Student: The target is a Nitrosopumilus output domain-containing protein.

Target sequence: MVLFNDNEIRKALVTVSVEQVLHDIGTPTYEKVIHQLYQEYHCYLPDCFEHPEYLNKILKQLFGNSYLTIVDSIKNRLKDFSSQKSINDFLVSVSK

Starting minibinder: LLERFLRGEGERMTEEELEDALSTARGLLVRARADYAHDARVAAANGGDDPDEQQILRRLREYIAMLERLIAMVEERLREKRAAQ

Backbone model:
């Protein structure tokens, strides 16, 4: 993609995957995650590529033990890209 | 399917797959714009002086710009696919 650098591509992939998983659960779930990212960390969903620990903490707070189901859905959407180091690092961190 | 386009598989995607990818990207853009509008209203209500709030708005604008470019690329590929009959 001539208009994107490699970091923008990877950031877009992570953001798309997380957004689709959250939206598939329901718009209120998406809104809660976005709200907490803003309120607690002063960031938005694409920032979770560089700060997966924020997303991990919010998912644990919102879903308790069920957060792993959400993470598994994200992993599944990103499985074809997990050989890239930065994508794998994101997946490891969000799974903690 | 948008993930496949981002991987560079756009030339191998069918018209239907590209249309699905386009729909997904447009949905993301609508949400990103709504998030920006909401965050801009909150920042204005707080006086507009908080550097952290302004950094969030700048990053959202950058993300929106990226989505707009991505949509344009998918639209161009879709036009090429339709013209190649």
């Amino acid at each position: 993609m001539v208009l994107f650098n490699d970091n923008e591509i990877r950031k877009a992939l992570v953001t798309v995957s997380v957004e689709q998983v959250l939206h598939d659960i329901g718009t209120p779930t998406y809104e809660k995650v976005i709200h907490q990212l803003y309120q607690e960390y002063h960031c938005y969903l694409p920032d979770c590529f560089e700060h997966p620990e924020y997303l991990n903490k919010i998912l644990k707070q919102l879903f308790g033990n069920s957060y792993l189901t959400i993470v598994d859905s994200i992993k599944n959407r990103l499985k074809d890209f997990s050989s890239q180091k930065s994508i794998n690092d994101f997946l490891v961190s969000v799974s903690k | 399917l948008l993930e496949r386009f981002l991987r560079g598989e756009g030339e191998r995607m069918t018209e239907e797959e590209l249309e699905d990818a386009l729909s997904t990207a447009r949905g993301l853009l609508v949400r990103a714009r709504a998030d920006y509008a909401h965050d801009a209203r909150v920042a204005a209500a707080n006086g507009g002086d908080d550097p952290d709030e302004q950094q969030i708005l700048r990053r959202l604008r950058e993300y929106i710009a990226m989505l707009e470019r991505l949509i344009a690329m998918v639209e161009e590929r879709l036009r090429e696919k339709r013209a190649a009959q």

Tutor: All structures and effects on binding here are computed estimates, untested by experiment.

Student: Claim: the binder mutant p.Ile56Val, in helix 3, is predicted to bind better than our template, the starting design. Agree or disagree?

Tutor: The template has no reliable pose, so Ile56's contacts are unknown. Disagree; predicted binding is about equal. Val56 rests against target Tyr38, His42 and Cys43, but the mutation is not kept.

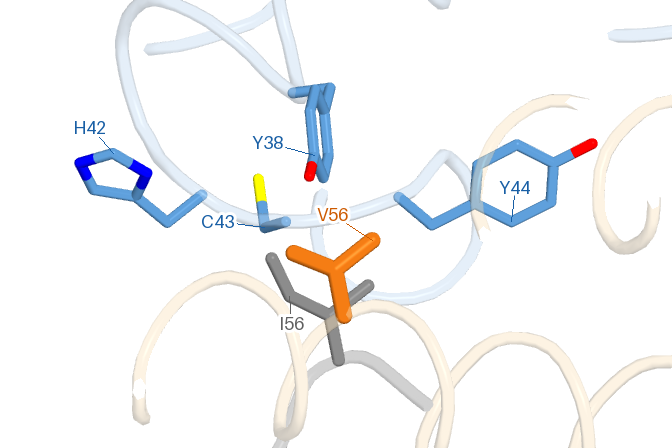
Binder p.Ile56Val near target Tyr38, His42, Cys43 and Tyr44, with the old side chain gray, the new one orange and target residues blue. Only one of the repeated predictions is pictured each time, with dashes for its possible hydrogen bonds; a bond that most other predictions lack is treated as absent in the text.

Student: Is combining p.Phe5Tyr, p.Arg31His, p.Asp52Arg and p.Leu70Gln, across all three helices, likely to harm binding?

Tutor: Yes, it is predicted to be harmful. Neither design docks convincingly, so contacts cannot explain why.

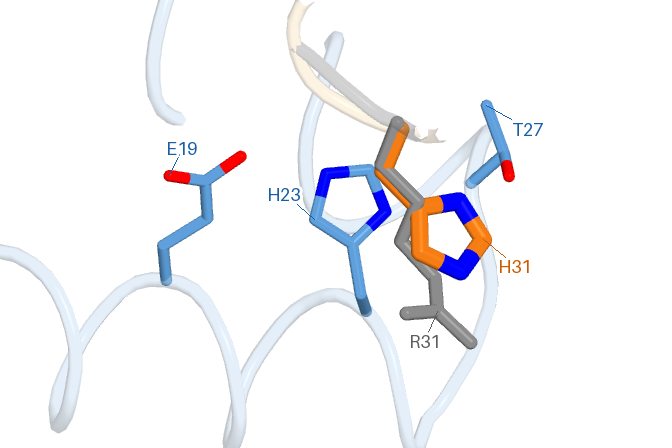
Binder p.Arg31His near target Glu19, His23 and Thr27, with the old binder overlaid on the new pose.

Student: Relative to the template, would p.Glu3Arg in helix 1 be expected to raise or lower binding?

Tutor: Neither, most likely. Reversing this charge leaves the pose uncertain, and the template stays.

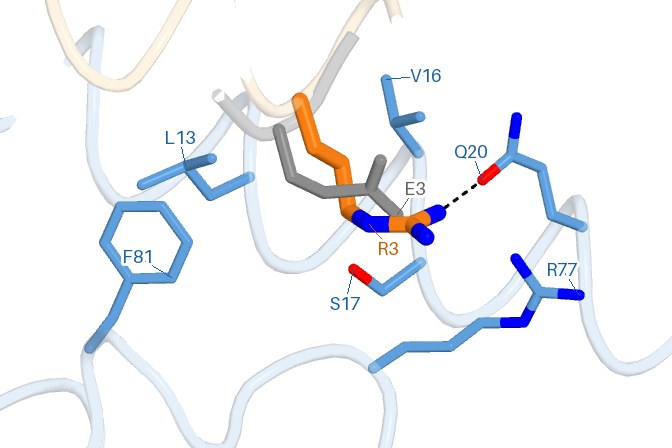
Binder p.Glu3Arg near target Ser17, Gln20 and Arg77.

Student: Tell me what p.Glu3Gln and p.Phe5Asn, with p.Arg59Asp and p.Leu70Tyr in helix 3, do to predicted affinity.

Tutor: They lower it in the model. Without a dependable pose, the cause is unclear.

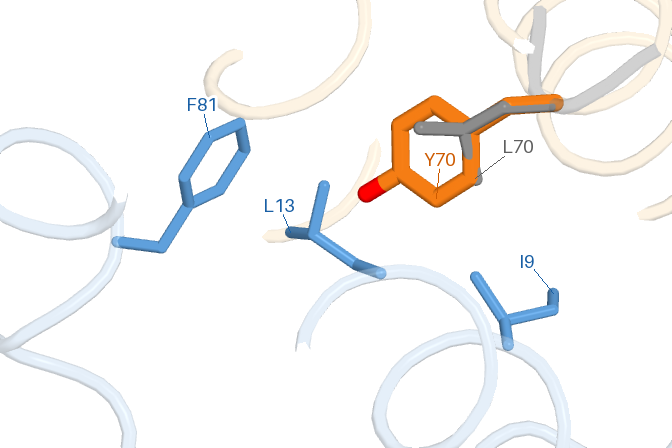
Binder p.Leu70Tyr near target Ile9, Leu13 and Phe81, with the old binder overlaid on the new pose.

Student: Claim: p.Glu3Leu, p.Phe5Gln and p.Leu70Met, with p.Asp39Val in helix 2, improve predicted binding. Agree or disagree?

Tutor: Disagree; this mutant is predicted to bind worse. Its placement is also unresolved, and no single mutation can be blamed.

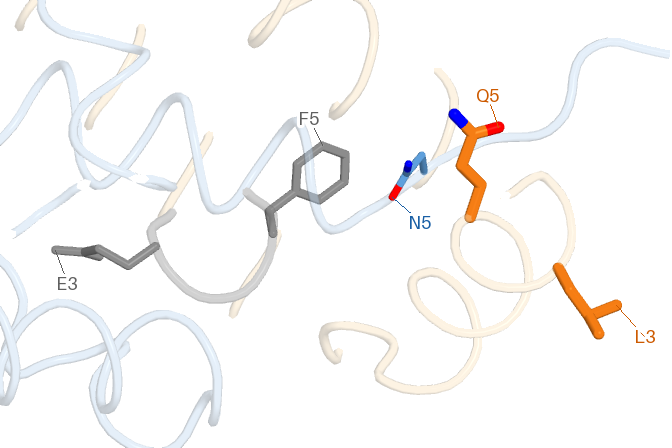
Binder p.Glu3Leu and p.Phe5Gln near target Asn5, with the old binder overlaid on the new pose.

Student: Is p.Glu3Trp alone likely to harm binding?

Tutor: Yes, harm is predicted. The bulky ring brings no settled pose from which to read a reason.

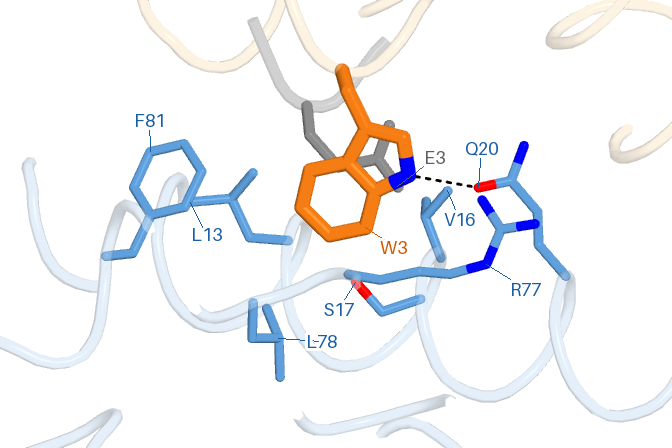
Binder p.Glu3Trp near target Leu13, Arg77 and Phe81.

Student: Would p.Leu60Ile in helix 3 be expected to raise or lower binding?

Tutor: Raise it, by a large predicted margin, and this becomes the template. Ile60 lies against target Tyr44. Isoleucine branches closer to the backbone than leucine and may fit that ring better, though this contact hardly explains so large a gain.

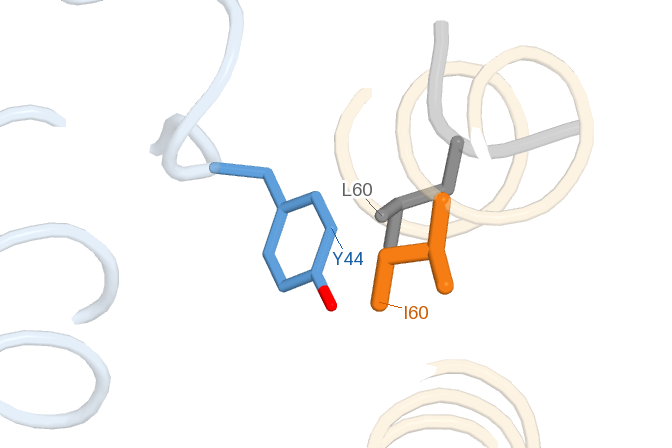
Binder p.Leu60Ile beside target Tyr44.

Student: Tell me what p.Glu3Leu does to this template's predicted affinity.

Tutor: Glu3 touches target Leu13 and Phe81, hydrogen-bonds to Ser17 and Gln20, and forms a salt bridge with Arg77. The mutation lowers predicted affinity. Leu3 meets target Leu13, Val16 and Phe81 without those polar bonds, while binder Leu2 loses target Val16 and binder Thr24 loses target Gln20. In this template, the new packing apparently cannot cover the losses.

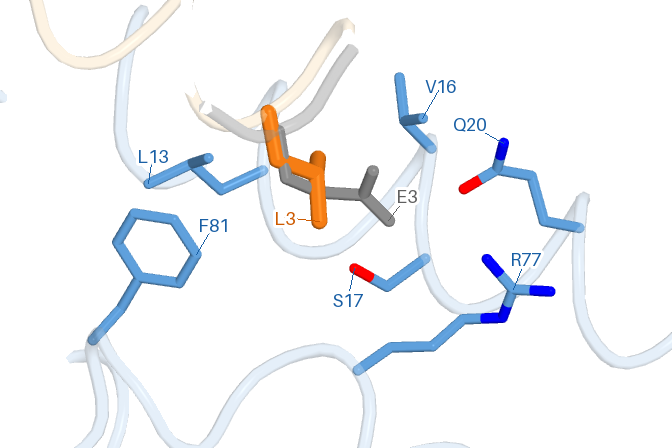
Binder p.Glu3Leu near target Ser17, Gln20 and Arg77.

Student: Claim: p.Leu6Ile and p.Arg7Leu in helix 1, with p.Glu53Asp and p.Glu76Asp in helix 3, improve predicted binding. Agree or disagree?

Tutor: Leu6 touches target Ala12 and Leu13; Arg7 touches target Phe81 and hydrogen-bonds to Asp80's backbone. Glu53 grazes target Tyr38, and Glu76 has no stable partner. Disagree; predicted binding is worse. Ile6 adds target Ile9 and Val16, Leu7 meets target Leu13 and Phe81, and binder Asp53 and Gln55 hydrogen-bond to target Tyr38 and the His42 backbone, respectively. Losing Arg7's hydrogen bond might outweigh these additions, but nothing isolates it.

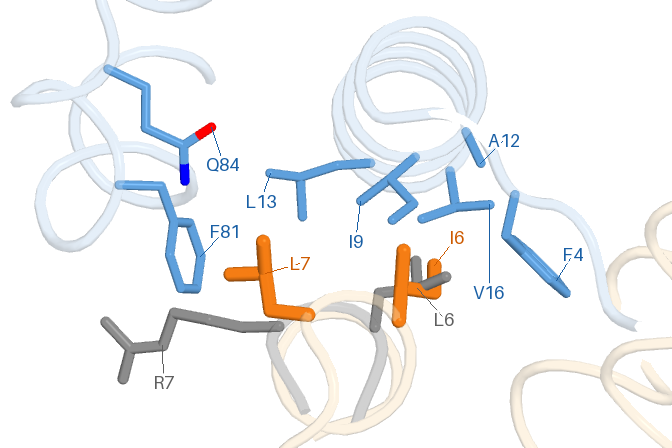
Binder p.Leu6Ile and p.Arg7Leu near target Ile9, Ala12, Leu13 and Phe81.

Student: Is p.Leu28His in helix 2 likely to harm binding?

Tutor: Leu28 rests on target Val16 and Glu19. Yes, it is predicted to be harmful. His28 keeps both and hydrogen-bonds to Glu19, which also gains a salt bridge with binder Arg31. However, binder Glu3 and Thr24 lose their links to target Gln20, and binder Met73 loses target Phe4, perhaps costing more than is gained.

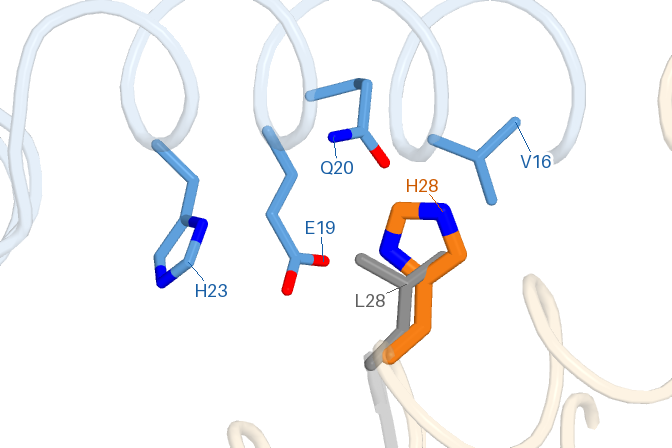
Binder p.Leu28His near target Val16, Glu19 and Gln20.

Student: Would p.Leu28His with p.Asp35His, p.Asp39Tyr and p.Arg59Ser be expected to raise or lower binding?

Tutor: Further along helix 2 from Leu28, Asp35 touches and hydrogen-bonds to target Tyr30 and Tyr44, and Asp39 touches target Tyr38. Arg59 forms a salt bridge with target Asp47. Predicted binding rises, and all four mutations join Ile60 in the template.

Binder His35 nestles among target Tyr30, Glu31, Ile34 and Tyr44, hydrogen-bonding to Glu31 and Tyr44. Tyr39 lies against target Tyr38, and Ser59 hydrogen-bonds to target Asp47. Binder His28 and Arg31 again engage target Glu19; target Gln20 loses the same links but now touches His28. Since p.Leu28His alone is unfavorable, the gain presumably depends on its companions, perhaps through broader aromatic packing.

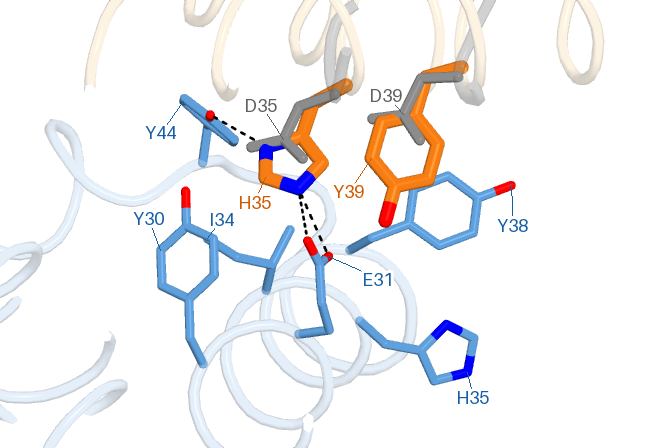
Binder p.Asp35His and p.Asp39Tyr near target Tyr30, Glu31, Ile34, Tyr38 and Tyr44.

Student: Tell me what p.Glu3Gln, p.Arg31Val, p.Asp52Glu and p.Leu70Trp do to predicted affinity.

Tutor: Glu3 now touches target Leu13, Val16 and Phe81 and bonds with Ser17 and Arg77. Arg31 pairs with target Glu19 and touches His23 and Tyr30. Asp52 meets target His42, and Leu70 brushes target Phe4. Predicted affinity falls. Gln3 hydrogen-bonds to target Ser17 and Gln20, Val31 keeps only Tyr30, Glu52 keeps His42, and Trp70 reaches target Ala12, Leu13 and Val16. Losing the Glu19 bridge may matter, as may crowding: binder Leu6 and Tyr63 lose target Ala12 and Tyr44, respectively.

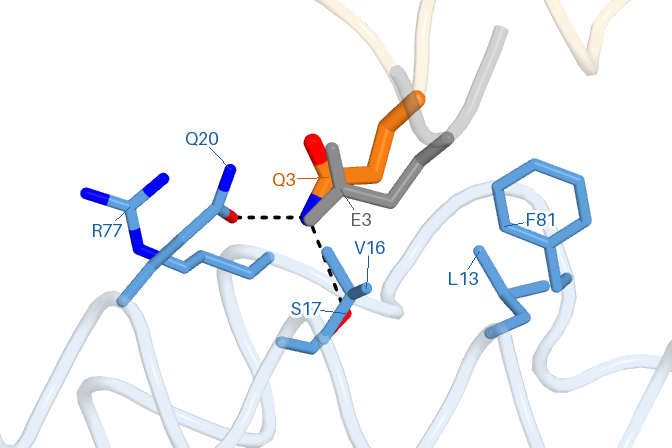
Binder p.Glu3Gln near target Ser17, Gln20 and Phe81.

Student: Claim: p.Glu3Lys, p.Val42Phe, p.Ile56Val and p.Met66Ala improve predicted binding. Agree or disagree?

Tutor: Glu3 pairs with target Arg77, and Val42 in helix 2 grazes target Tyr38. In helix 3, Ile56 touches target Tyr38 and His42, and Met66 covers target Phe4 and Ala12. Disagree; predicted binding is worse. Phe42 rests on Tyr38 and Val56 adds target Cys43, but Lys3 puts positive charge beside Arg77, and Ala66 makes no lasting contact. Repulsion and lost packing are both plausible causes.

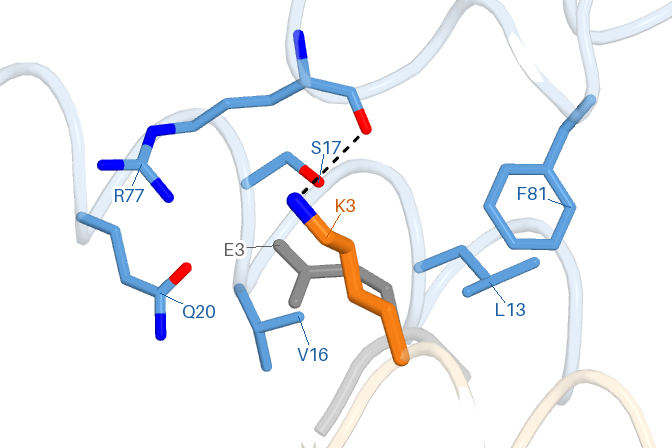
Binder p.Glu3Lys near target Leu13, Arg77 and Phe81.

Student: Is p.Glu3Gln alone, removing the charge that pairs with target Arg77, likely to harm binding?

Tutor: No, it is predicted to be neutral, and the template stays. Gln3 keeps the packing and the hydrogen bond to target Ser17, adding another to Gln20, which may offset the lost bridge. The earlier setback alongside p.Arg31Val therefore probably involves the other mutations.

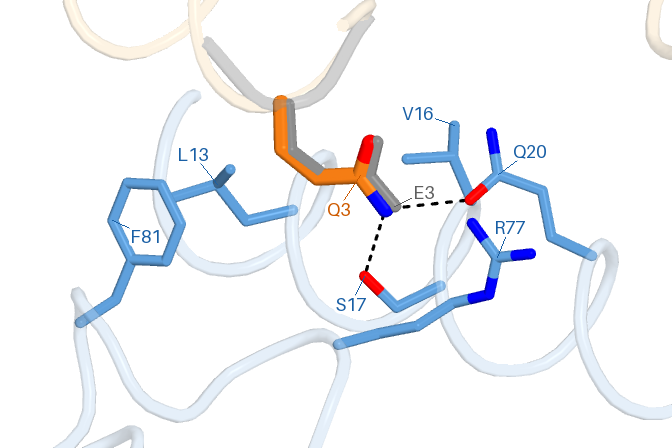
Binder p.Glu3Gln near target Ser17, Gln20 and Arg77.

Student: Relative to the current template, would p.Glu3Leu be expected to raise or lower binding?

Tutor: It replaces the same partner of target Ser17 and Arg77. Neither; predicted binding is about unchanged, so Glu3 stays. Leu3 contacts target Leu13, Val16, Arg77 and Phe81. The mutation may cost less than before because this template already lacks the links from binder Glu3 and Thr24 to target Gln20.

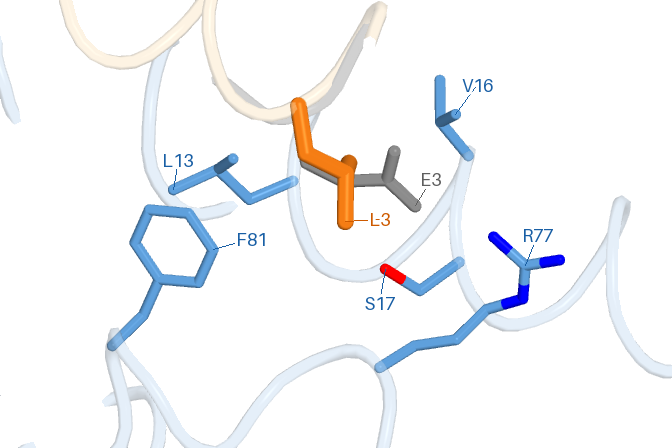
Binder p.Glu3Leu near target Leu13, Val16, Arg77 and Phe81.

Student: Tell me what p.Ala32Val, p.Asp52Ser, p.Ser59Glu and p.Ile60Phe do to predicted affinity.

Tutor: Ala32 in helix 2 skims target Tyr44, where Ile60 sits. Asp52 touches target His42, and Ser59 hydrogen-bonds to target Asp47. Predicted affinity drops sharply. Ser52 loses contact, and Glu59 brings negative charge beside Asp47. Val32 and Phe60 both press on Tyr44, while binder His35 loses its hold there. Repulsion and crowding could each contribute.

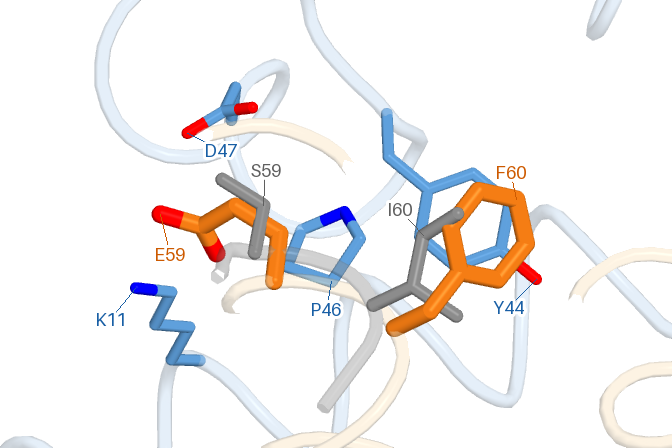
Binder p.Ser59Glu and p.Ile60Phe near target Tyr44, Pro46 and Asp47.

Student: Claim: p.Val74Ile in helix 3 improves predicted binding. Agree or disagree?

Tutor: Val74 has no consistent target partner. Disagree; predicted binding is about equal. Ile74 has none either, which probably explains it, and the template stays.

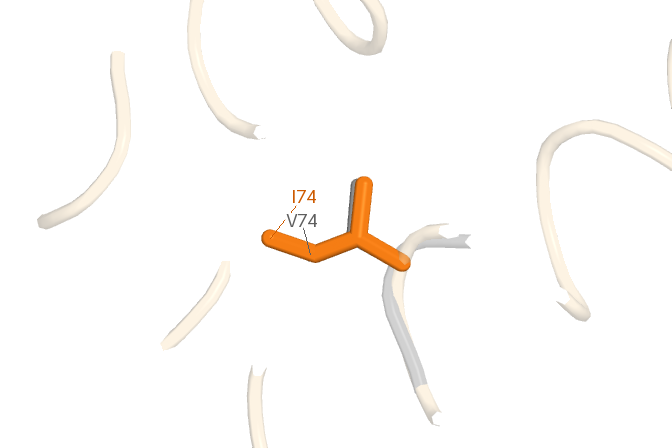
Binder p.Val74Ile, with no target residue close enough to show.

Student: Is combining p.Glu3Asn, p.His28Asn, p.Arg31His and p.His35Leu likely to harm binding?

Tutor: Glu3 bonds with target Ser17 and Arg77, His28 and Arg31 with target Glu19, and binder His35 with target Glu31 and Tyr44. Yes, the predicted harm is large. Asn3 hydrogen-bonds to Ser17 and Arg77's backbone but has no salt bridge. Asn28, His31 and Leu35 retain some packing yet lose their polar bonds. Since position 3 tolerates some change, I suspect the helix 2 losses, though none is isolated.

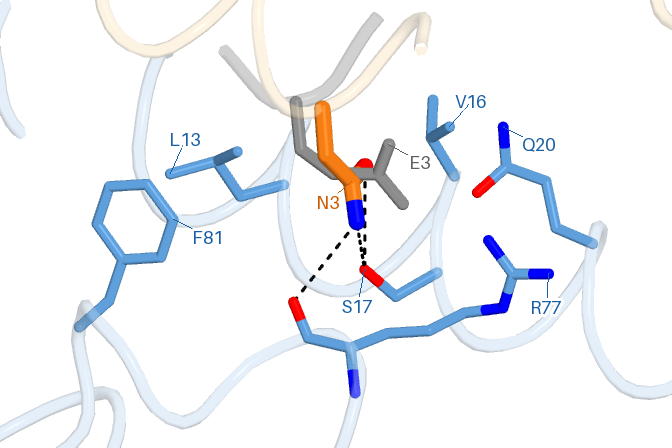
Binder p.Glu3Asn near target Leu13, Ser17 and Arg77.

Student: Which design is best overall?

Tutor: The one carrying p.Leu28His, p.Asp35His, p.Asp39Tyr, p.Arg59Ser and p.Leu60Ile. It has a confidently modeled interface and is predicted to bind far better than the start.

Final sequence: LLERFLRGEGERMTEEELEDALSTARGHLVRARAHYAHYARVAAANGGDDPDEQQILRSIREYIAMLERLIAMVEERLREKRAAQ

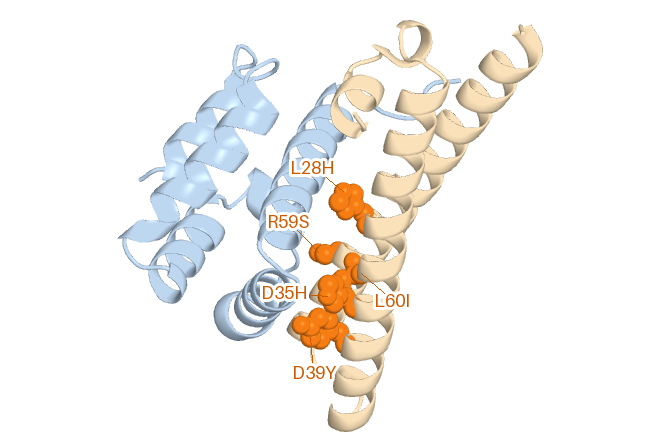
The final complex, with the target pale blue, the binder pale orange and side chains that differ from the start as orange spheres.

Student: What does this target want from a binder?

Tutor: The predictions favor a close fit around target Tyr44. Binder Ile60 has the clearest individual support, with His35 and Tyr63 sharing that ring. Nearby, the binder's aromatic Tyr39 and aliphatic Ile56 cover target Tyr38.

They also favor hydrogen-bond donors or positive charge facing the target's acids: binder His28, Arg31 and Tyr63 at Glu19, His35 at Glu31, and Ser59 at Asp47. That evidence comes from combined mutations and modeled contacts. The binder's hydrophobic Leu2, Leu6, Met66 and Met73 cover the target's Leu3, Phe4, Ala12, Leu13 and Val16. Binder position 3 accepts glutamate, glutamine or leucine in the final template.

The predictions suggest avoiding like charges beside target Asp47 or Arg77, extra bulk around Tyr44, and stripping helix 2 of its polar bonds.